# Side-chain replacements in a minibinder against a DUF3006 protein

Target, a DUF3006 domain-containing protein from Bacillota: MKAVIDRWEGEYAVLDIQGKIANIKKDQIPPDAREGDVLVKKHGQWMVDRKSSEKIKQETDHLADELWED

Starting minibinder, 91 residues: ENIYKKKAKKFLRRFMSFVDASLNDDDDDDDDDDDDDEAEKMEKIAKRAKKFVERFFKIIDEAAASGKFINEASFKKLAKKFRDLVDKLLQ

Predicted complex (target, then binder):
Amino acid sequence: MKAVIDRWEGEYAVLDIQGKIANIKKDQIPPDAREGDVLVKKHGQWMVDRKSSEKIKQETDHLADELWED
Amino acid sequence: ENIYKKKAKKFLRRFMSFVDASLNDDDDDDDDDDDDDEAEKMEKIAKRAKKFVERFFKIIDEAAASGKFINEASFKKLAKKFRDLVDKLLQ
């Protein structure tokens, strides 16, 4: 099961689970997770999908740089 | 620094992560779907994708109002990419 961290709200992370919004306590989320990261749930625990998250960051940084050339 | 580029990067990451999570769900063995749920799931995905696109265009409009104009060729390329991704999500 994959989800995206949409934002932080108080003691909760707001997760986007394929269009469904869920509030998950911060102590259930890996401490190195950031807004916009892809998470995967394995054996009942949320983990950061680092490969997907890093690939997406690189791709989106490139797209934004193409839109506004410095 | 262009603050609208920073906003766009944050937004694009959430959108592309949403697309990745939706297309590459490893629970696809299946079936979480119950029956009548499939149409609702697709509607939630479509609704969410539409909101992402609307928010992105709003960032572009705000940037233009502040004199931070986009490269039009790059924008057309990105708009096509969004359209293709939404089509994949809804199939």
């Amino acid at each position: 099961m994959k989800a995206v961290i949409d934002r932080w709200e108080g003691e909760y992370a707001v997760l986007d689970i394929q269009g469904k919004i869920a509030n998950i306590k911060k102590d259930q989320i890996p401490p190195d997770a950031r807004e916009g990261d892809v998470l995967v749930k394995k054996h009942g625990q949320w983990m950061v999908d680092r490969k997907s998250s890093e690939k997406i960051k690189q791709e989106t940084d490139h797209l934004a740089d193409e839109l506004w050339e410095d | 620094e262009n603050i609208y580029k920073k906003k766009a990067k944050k937004f694009l990451r959430r959108f592309m992560s949403f697309v990745d999570a939706s297309l590459n769900d490893d629970d696809d063995d299946d079936d979480d779907d119950d029956d009548d749920d499939e149409a609702e799931k697709m509607e939630k995905i479509a609704k969410r994708a539409k909101k992402f696109v609307e928010r992105f265009f709003k960032i572009i409009d705000e940037a233009a109002a502040s004199g931070k104009f986009i490269n039009e060729a790059s924008f057309k390329k990105l708009a096509k990419k969004f359209r293709d991704l939404v089509d994949k999500l809804l199939q």

The site had two parts. The target's strands and adjoining loops offered V4, G36 and the acidic pair D6 and D16 to binder helices 1 and 2. A largely acidic target helix ran alongside binder helix 1 and led into a tail, where target L67 and W68 lay among residues from all three binder helices and a loop.

All structures and changes in binding described here were predicted, not measured. Each mutant was built on the best design so far, the incumbent.

## Helix 1 and the target strands

K7R was predicted to be neutral and was not kept. Neither side chain made a lasting contact with the target from this helix 1 position, and the charge was unchanged.

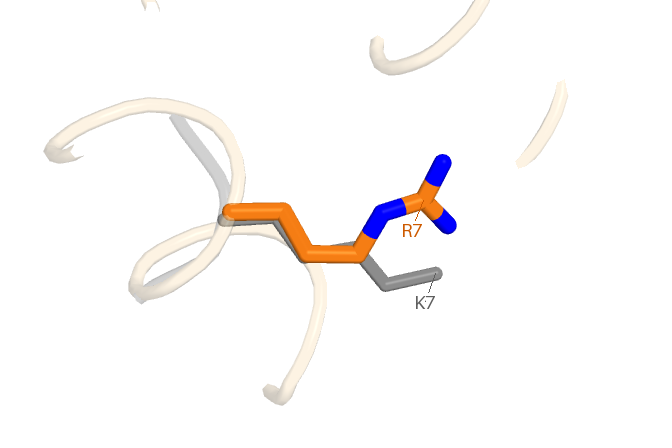
K7R, with the old side chain gray and the new one orange; target residues, blue in close-ups, are too distant to appear here. Each close-up shows one of several predicted models, with close polar atoms joined by dashes; the discussion ignores those that don't recur across predictions.

With S17Q, computed binding went down sharply. Binder S17 had rested against target V4 and hydrogen-bonded to the backbone of target G36, whereas the mutant could not be placed reliably. Glutamine can also donate a hydrogen bond, but it was probably too long for so close an approach.

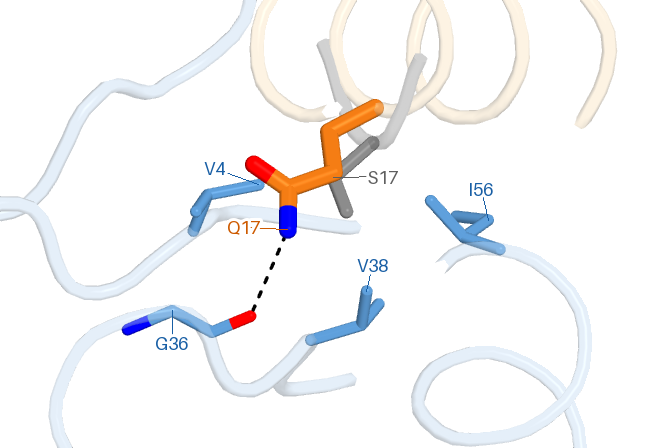
S17Q with target V4, G36, V38 and I56.

L12N/S17F came out far behind in the prediction, with no dependable binding geometry. Asparagine put a polar amide where binder L12 had met target T60, and phenylalanine replaced the small hydrogen-bonding serine with a bulky ring. Crowding at 17 would fit the glutamine result, although either replacement could have done the damage.

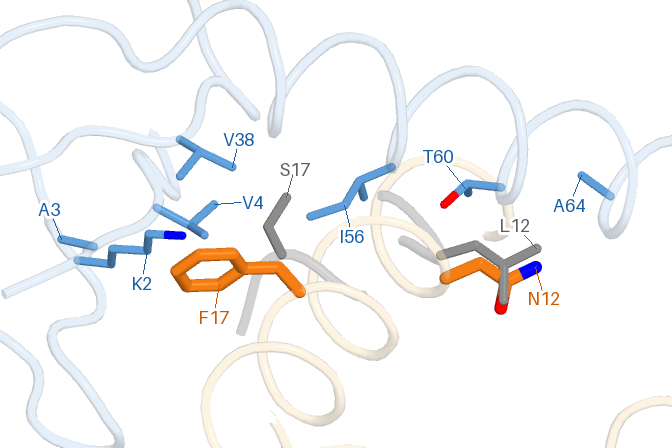
L12N/S17F with target residues including V4, V38, I56 and T60.

The F18H mutant was predicted to bind much more weakly. Binder F18 had lain against target D16 and Q18, and with histidine the complex became uncertain. Despite those polar neighbours, the larger, more hydrophobic ring seemed to matter, perhaps by covering the strand surface or supporting the binder's fold.

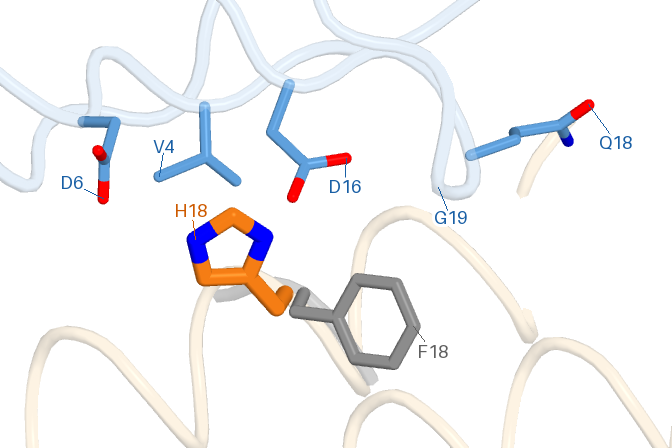
F18H with target V4, D6, D16, Q18 and G19.

R48I, in helix 2, weakened the modelled interaction. Arginine had formed salt bridges with target D6 and D16, while isoleucine only touched target G19. Binder R14 picked up a bridge to target D16 but lost its hydrogen bond to the target D6 backbone, apparently too little to make up for the missing charge.

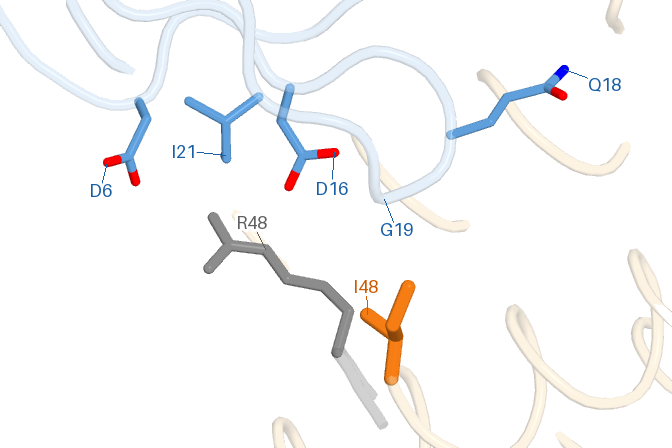
R48I with target D6, D16, Q18, G19 and I21.

## The target helix, its tail and the strand edge

K5R/R13T/N71D was predicted to be strongly deleterious and gave no trustworthy complex. Binder K5 had bridged to target D65 and D70, binder R13 had lain against target G36 and K57, and binder N71 had shared a backbone hydrogen bond with target L67. Removing a positive charge and adding a negative one may have suited this acidic surface poorly, but no single replacement could be blamed.

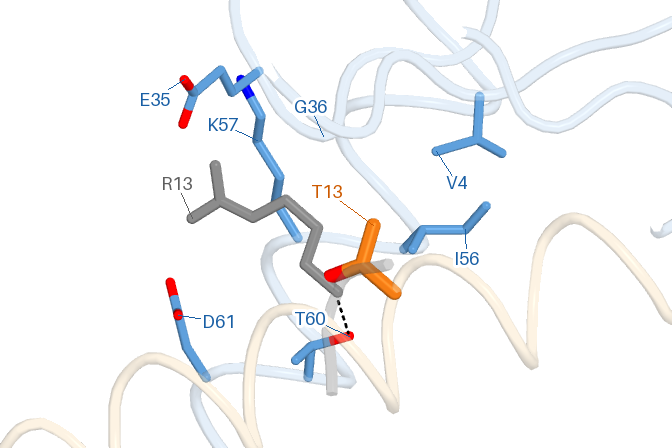
R13T with nearby target residues, including E35, G36, I56 and K57.

S74N left computed binding about level and was set aside. Asparagine preserved the serine's hydrogen bond to the target E66 backbone but gave up contact with target L67. Elsewhere, binder F69 gained a backbone bond to target E69 while binder K5 lost its bond to the target W68 backbone, so gains and losses may have cancelled.

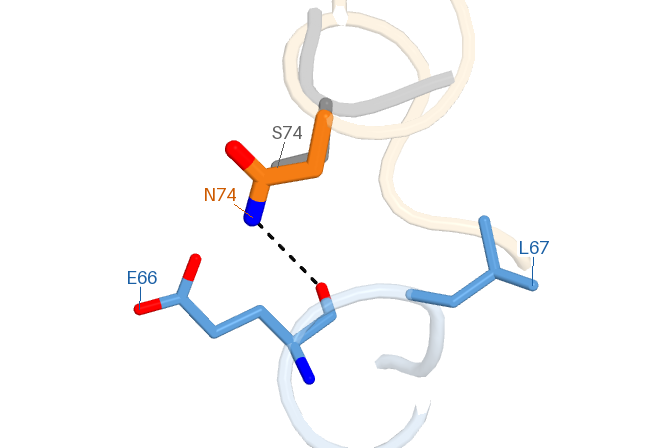
S74N with target E66 and L67.

For N2K/R14L/R48H, computed binding went down. Binder position 2 lost its contact with target W68. Leucine at 14 still touched target D6 but could form neither the salt bridge nor the hydrogen bond, and histidine at 48 offered a hydrogen bond to target D16 in place of arginine's bridges. Poorer charge pairing with the aspartates was a plausible cause.

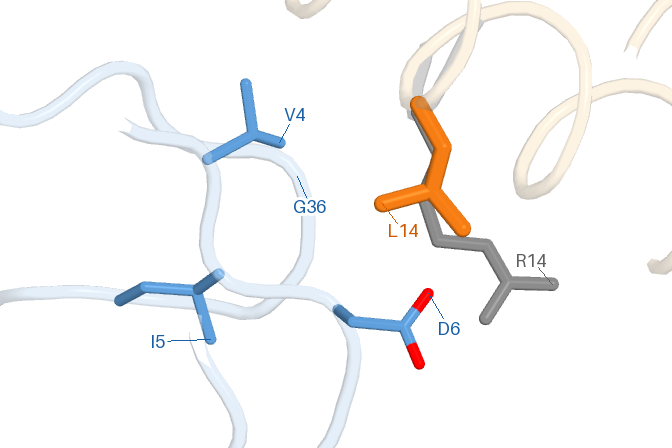
R14L with target V4, I5, D6 and G36.

R13F/F69K came out ahead in the prediction and displaced the starting design as the incumbent. Binder R13 had held its positive charge close to target K57. Phenylalanine removed that likely repulsion, kept contact with target G36 and K57, and reached target I56. In the binder loop, F69 had only grazed target L67 and W68, whereas K69 lay against target E69 with a backbone-to-backbone hydrogen bond. Either replacement, or both, could have supplied the gain.

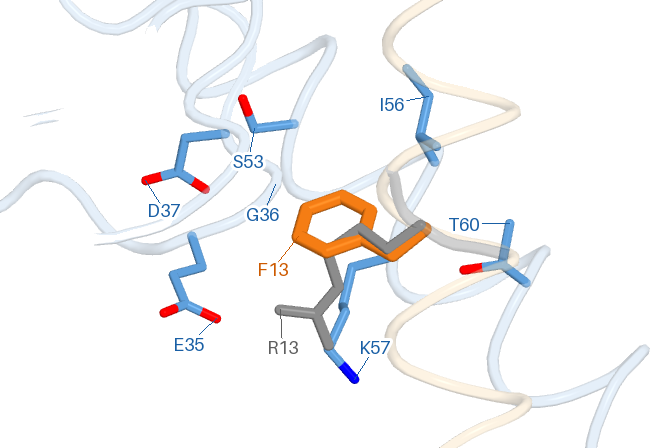
R13F with target residues including E35, G36, I56 and K57.

A8E/D28L/F75L made the modelled interaction far weaker and left the binder's placement unresolved. Glutamate brought bulk and charge to a position that had skimmed target A64, L67 and W68. D28L removed the partner of a salt bridge with target K42, and F75L shrank a side chain that had met target L67. Each was a possible liability.

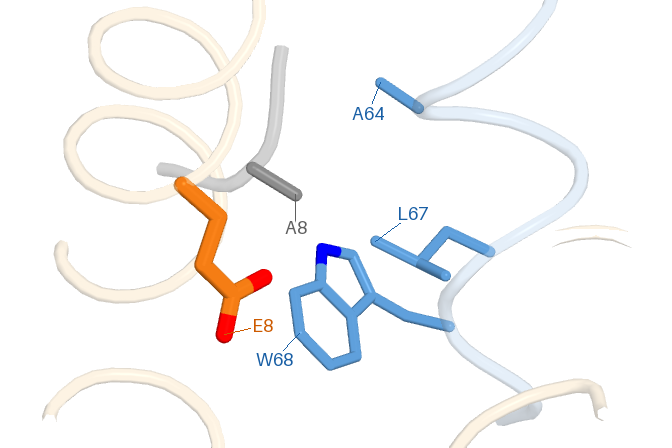
A8E with target A64, L67 and W68.

## Around target G19 and V4

Computed binding fell steeply with K44M/R48L, and no reliable complex emerged. Both original residues had touched target G19, and binder R48 had also paired with target D6 and D16. The hydrophobic replacements presumably left helix 2 without a suitable partner for those acids.

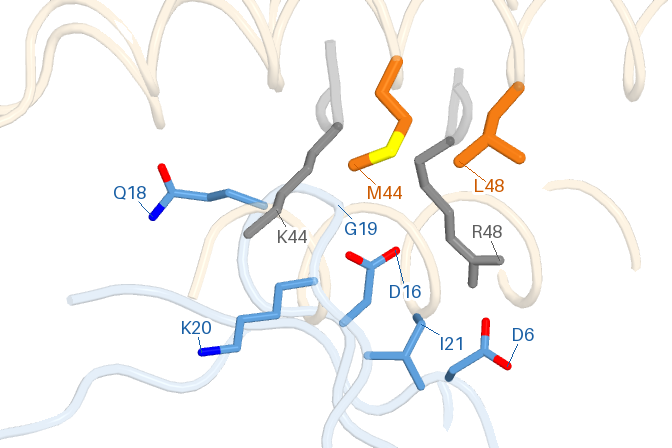
K44M/R48L laid onto the earlier design's pose, with target residues including D6, D16 and G19.

S17Q, now made on the R13F/F69K incumbent, was again predicted to be strongly deleterious. Serine had still sat against target V4 and bonded to the target G36 backbone, and the mutant again had no settled position. The apparent need for a small residue had survived the change at nearby binder position 13.

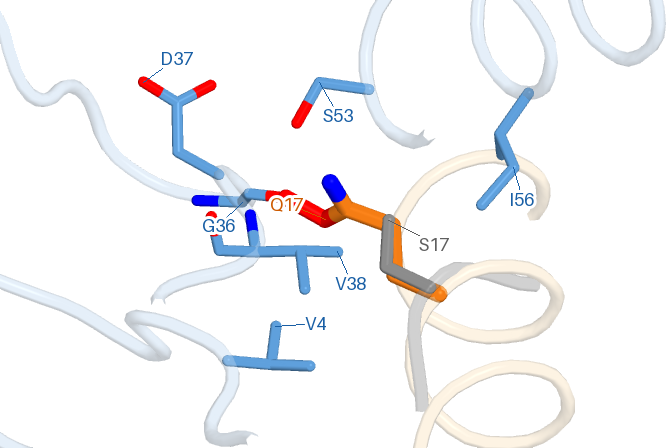
S17Q with target residues including V4, G36, V38 and I56.

D25G/R48I was predicted to bind far more weakly. Glycine lost the binder loop's hydrogen bond to target Q18, and isoleucine lost the bridges to target D6 and D16, scarcely reaching target G19. Binder K44 also came away from that glycine. The drop exceeded that of R48I alone, suggesting a role for binder D25, although the incumbents differed.

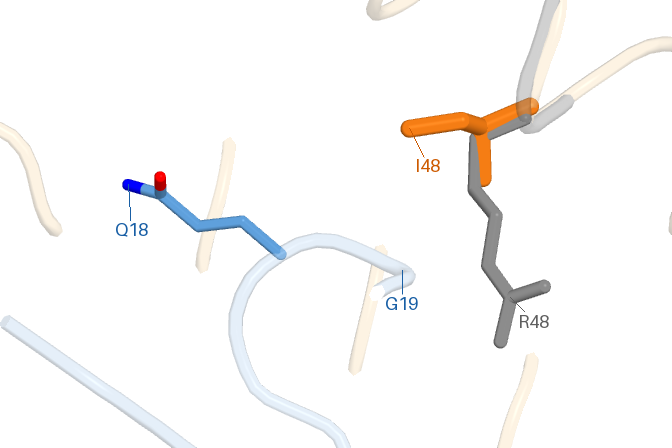
R48I with target Q18 and G19, the old binder laid onto the new pose.

## The binder's N-terminus and tail-facing loop

E1S was predicted to be beneficial and was carried forward. Neither residue held a contact with the target, so the contacts did not explain the gain. One possibility was that shedding a negative charge helped against an acidic partner.

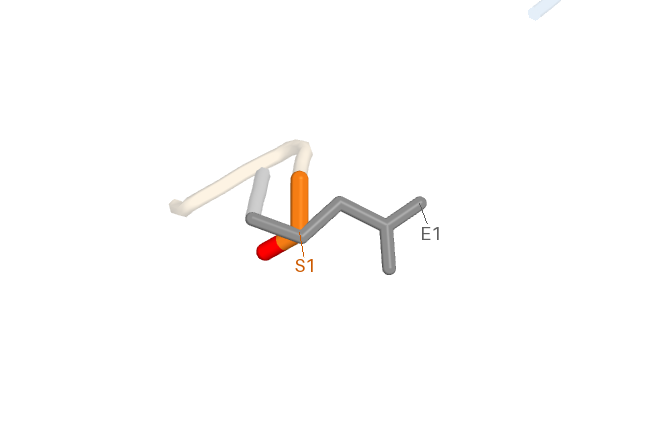
E1S, with no target residue near enough to be drawn.

K69E/N71Y/F75Y came out behind in the prediction. Binder position 69 lost its backbone bond and packing with target E69, possibly through repulsion between the glutamates. Tyrosine at 71 kept the backbone bond to target L67 and added a hydrogen bond to target E69, while tyrosine at 75 only brushed target L67. The added bond apparently did not cover the losses.

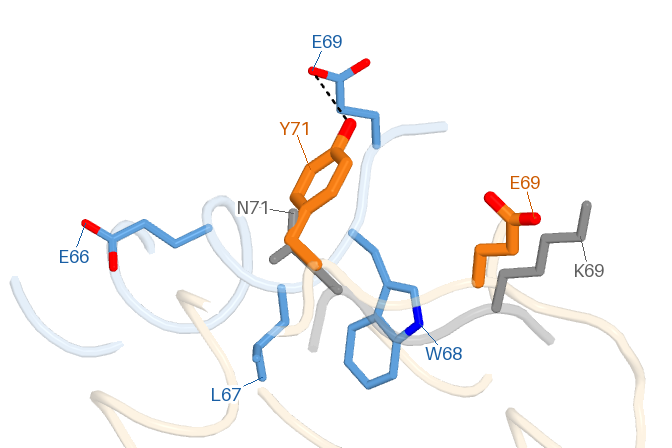
K69E and N71Y with target E66, L67, W68 and E69.

## Helix 2 and the aspartate pair

The modelled interaction got weaker with R48Y. Tyrosine stayed against target D16 and G19 and hydrogen-bonded to the aspartate, but arginine's salt bridges were gone. Binder R14 moved its own bridge from target E35 to target D6. A neutral donor on helix 2 seemed an inadequate substitute for a charge.

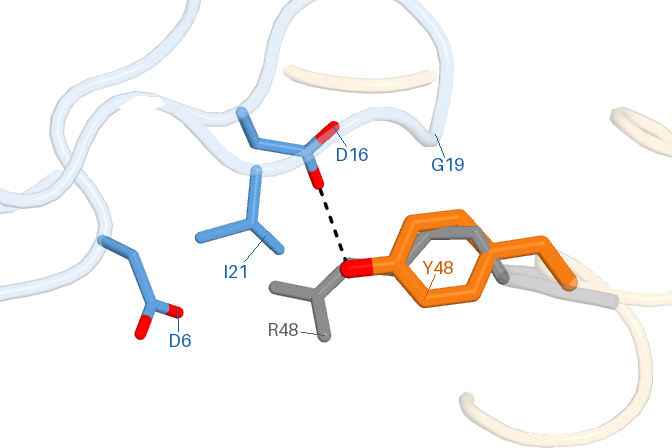
R48Y with target D6, D16, G19 and I21.

R48I/F52R/A79K was predicted to bind more tightly and became the incumbent. Isoleucine again gave up the bridges and kept only target G19. One helical turn away, however, binder R52 formed a salt bridge with target D16, which the phenylalanine had hardly reached, and binder R14 paired with target D6. Since R48I alone had been deleterious in an earlier prediction, relocating the charge along helix 2 was the likeliest rescue. Binder position 79 made no lasting contact before or after, but its added charge may also have contributed.

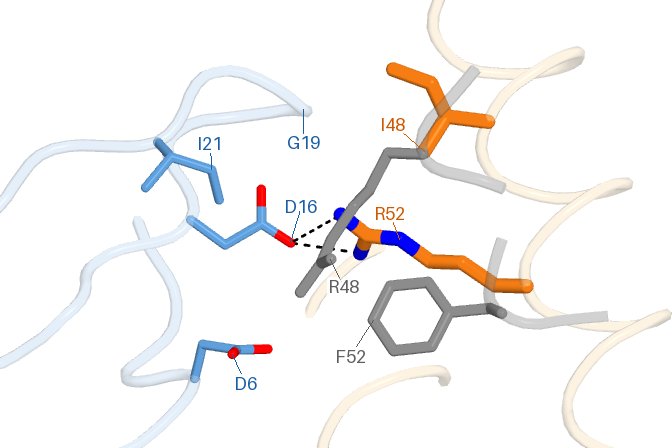
R48I and F52R with target D6, D16, G19 and I21.

## The tail's rim and the binder's acidic loop

K5R/S74K came out about even in the prediction and was not adopted. Arginine kept the contact with target W68 and added a bridge to target D70. Lysine at 74 traded a hydrogen bond to the target E66 backbone for a salt bridge with its side chain, while binder K77 lost its bridge to the same glutamate. The new pairings thus seemed largely to substitute for old ones.

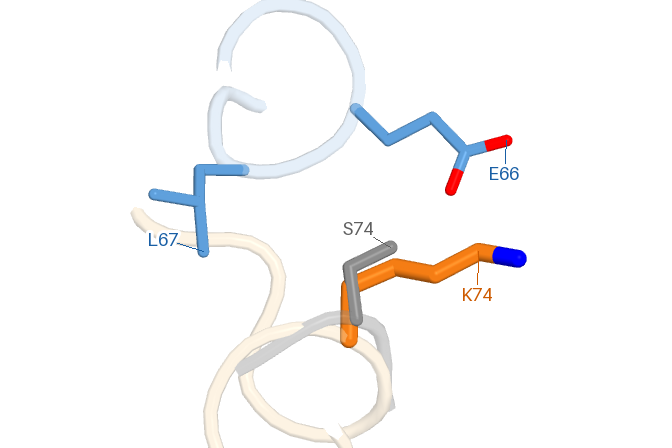
S74K with target E66 and L67.

D30L was predicted to be neutral, and the incumbent stood. Neither residue engaged the target steadily from this loop position. Binder I60 lost contact with target L67 at no evident cost.

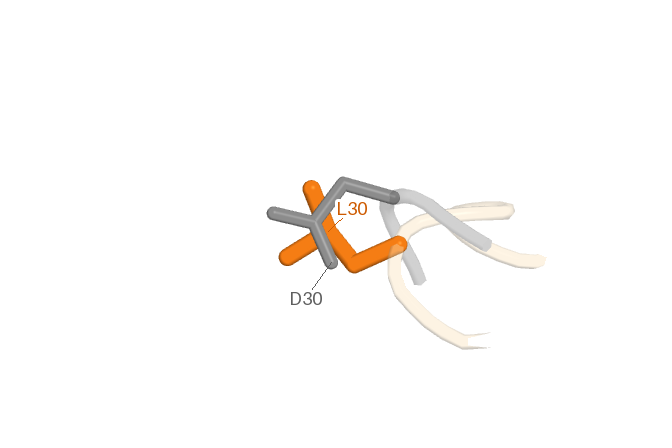
D30L, with no target residue close enough to be shown.

## The whole interface

The best design carried E1S/R13F/R48I/F52R/F69K/A79K. It came out far ahead of the start in the prediction, with a confidently modelled interface.

Its sequence: SNIYKKKAKKFLFRFMSFVDASLNDDDDDDDDDDDDDEAEKMEKIAKIAKKRVERFFKIIDEAAASGKKINEASFKKLKKKFRDLVDKLLQ

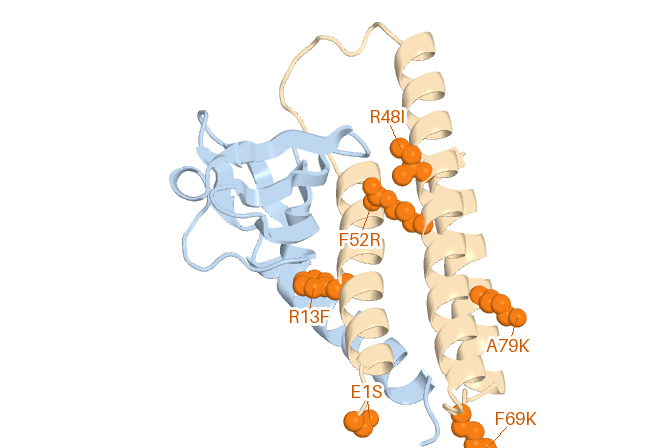
The final complex, target pale blue and binder pale orange, with side chains that differ from the start as orange spheres.

At the target strands, the predictions favored a small hydrogen-bonding serine at binder position 17, phenylalanine at 18, and positive partners for target D6 and D16. Binder R14 and an arginine on helix 2, at 48 or 52, filled that role, while binder D25 hydrogen-bonded to target Q18.

Along the target helix and tail, the favored design used hydrophobic binder side chains: L12, F13 and M16 against the helix, and I60, I70 and F75 around target L67 and W68. Binder K69 and N71 supplied backbone hydrogen bonds, and binder K9, K77 and K81 paired with the surrounding acids. These preferences were less certain, resting on modelled contacts and combined replacements.

The predictions argued against larger residues at binder position 17, histidine at 18, and removing the helix 2 arginine without supplying another. New acidic residues near the target tail appeared only in mutants with weaker computed binding, though none was tested alone.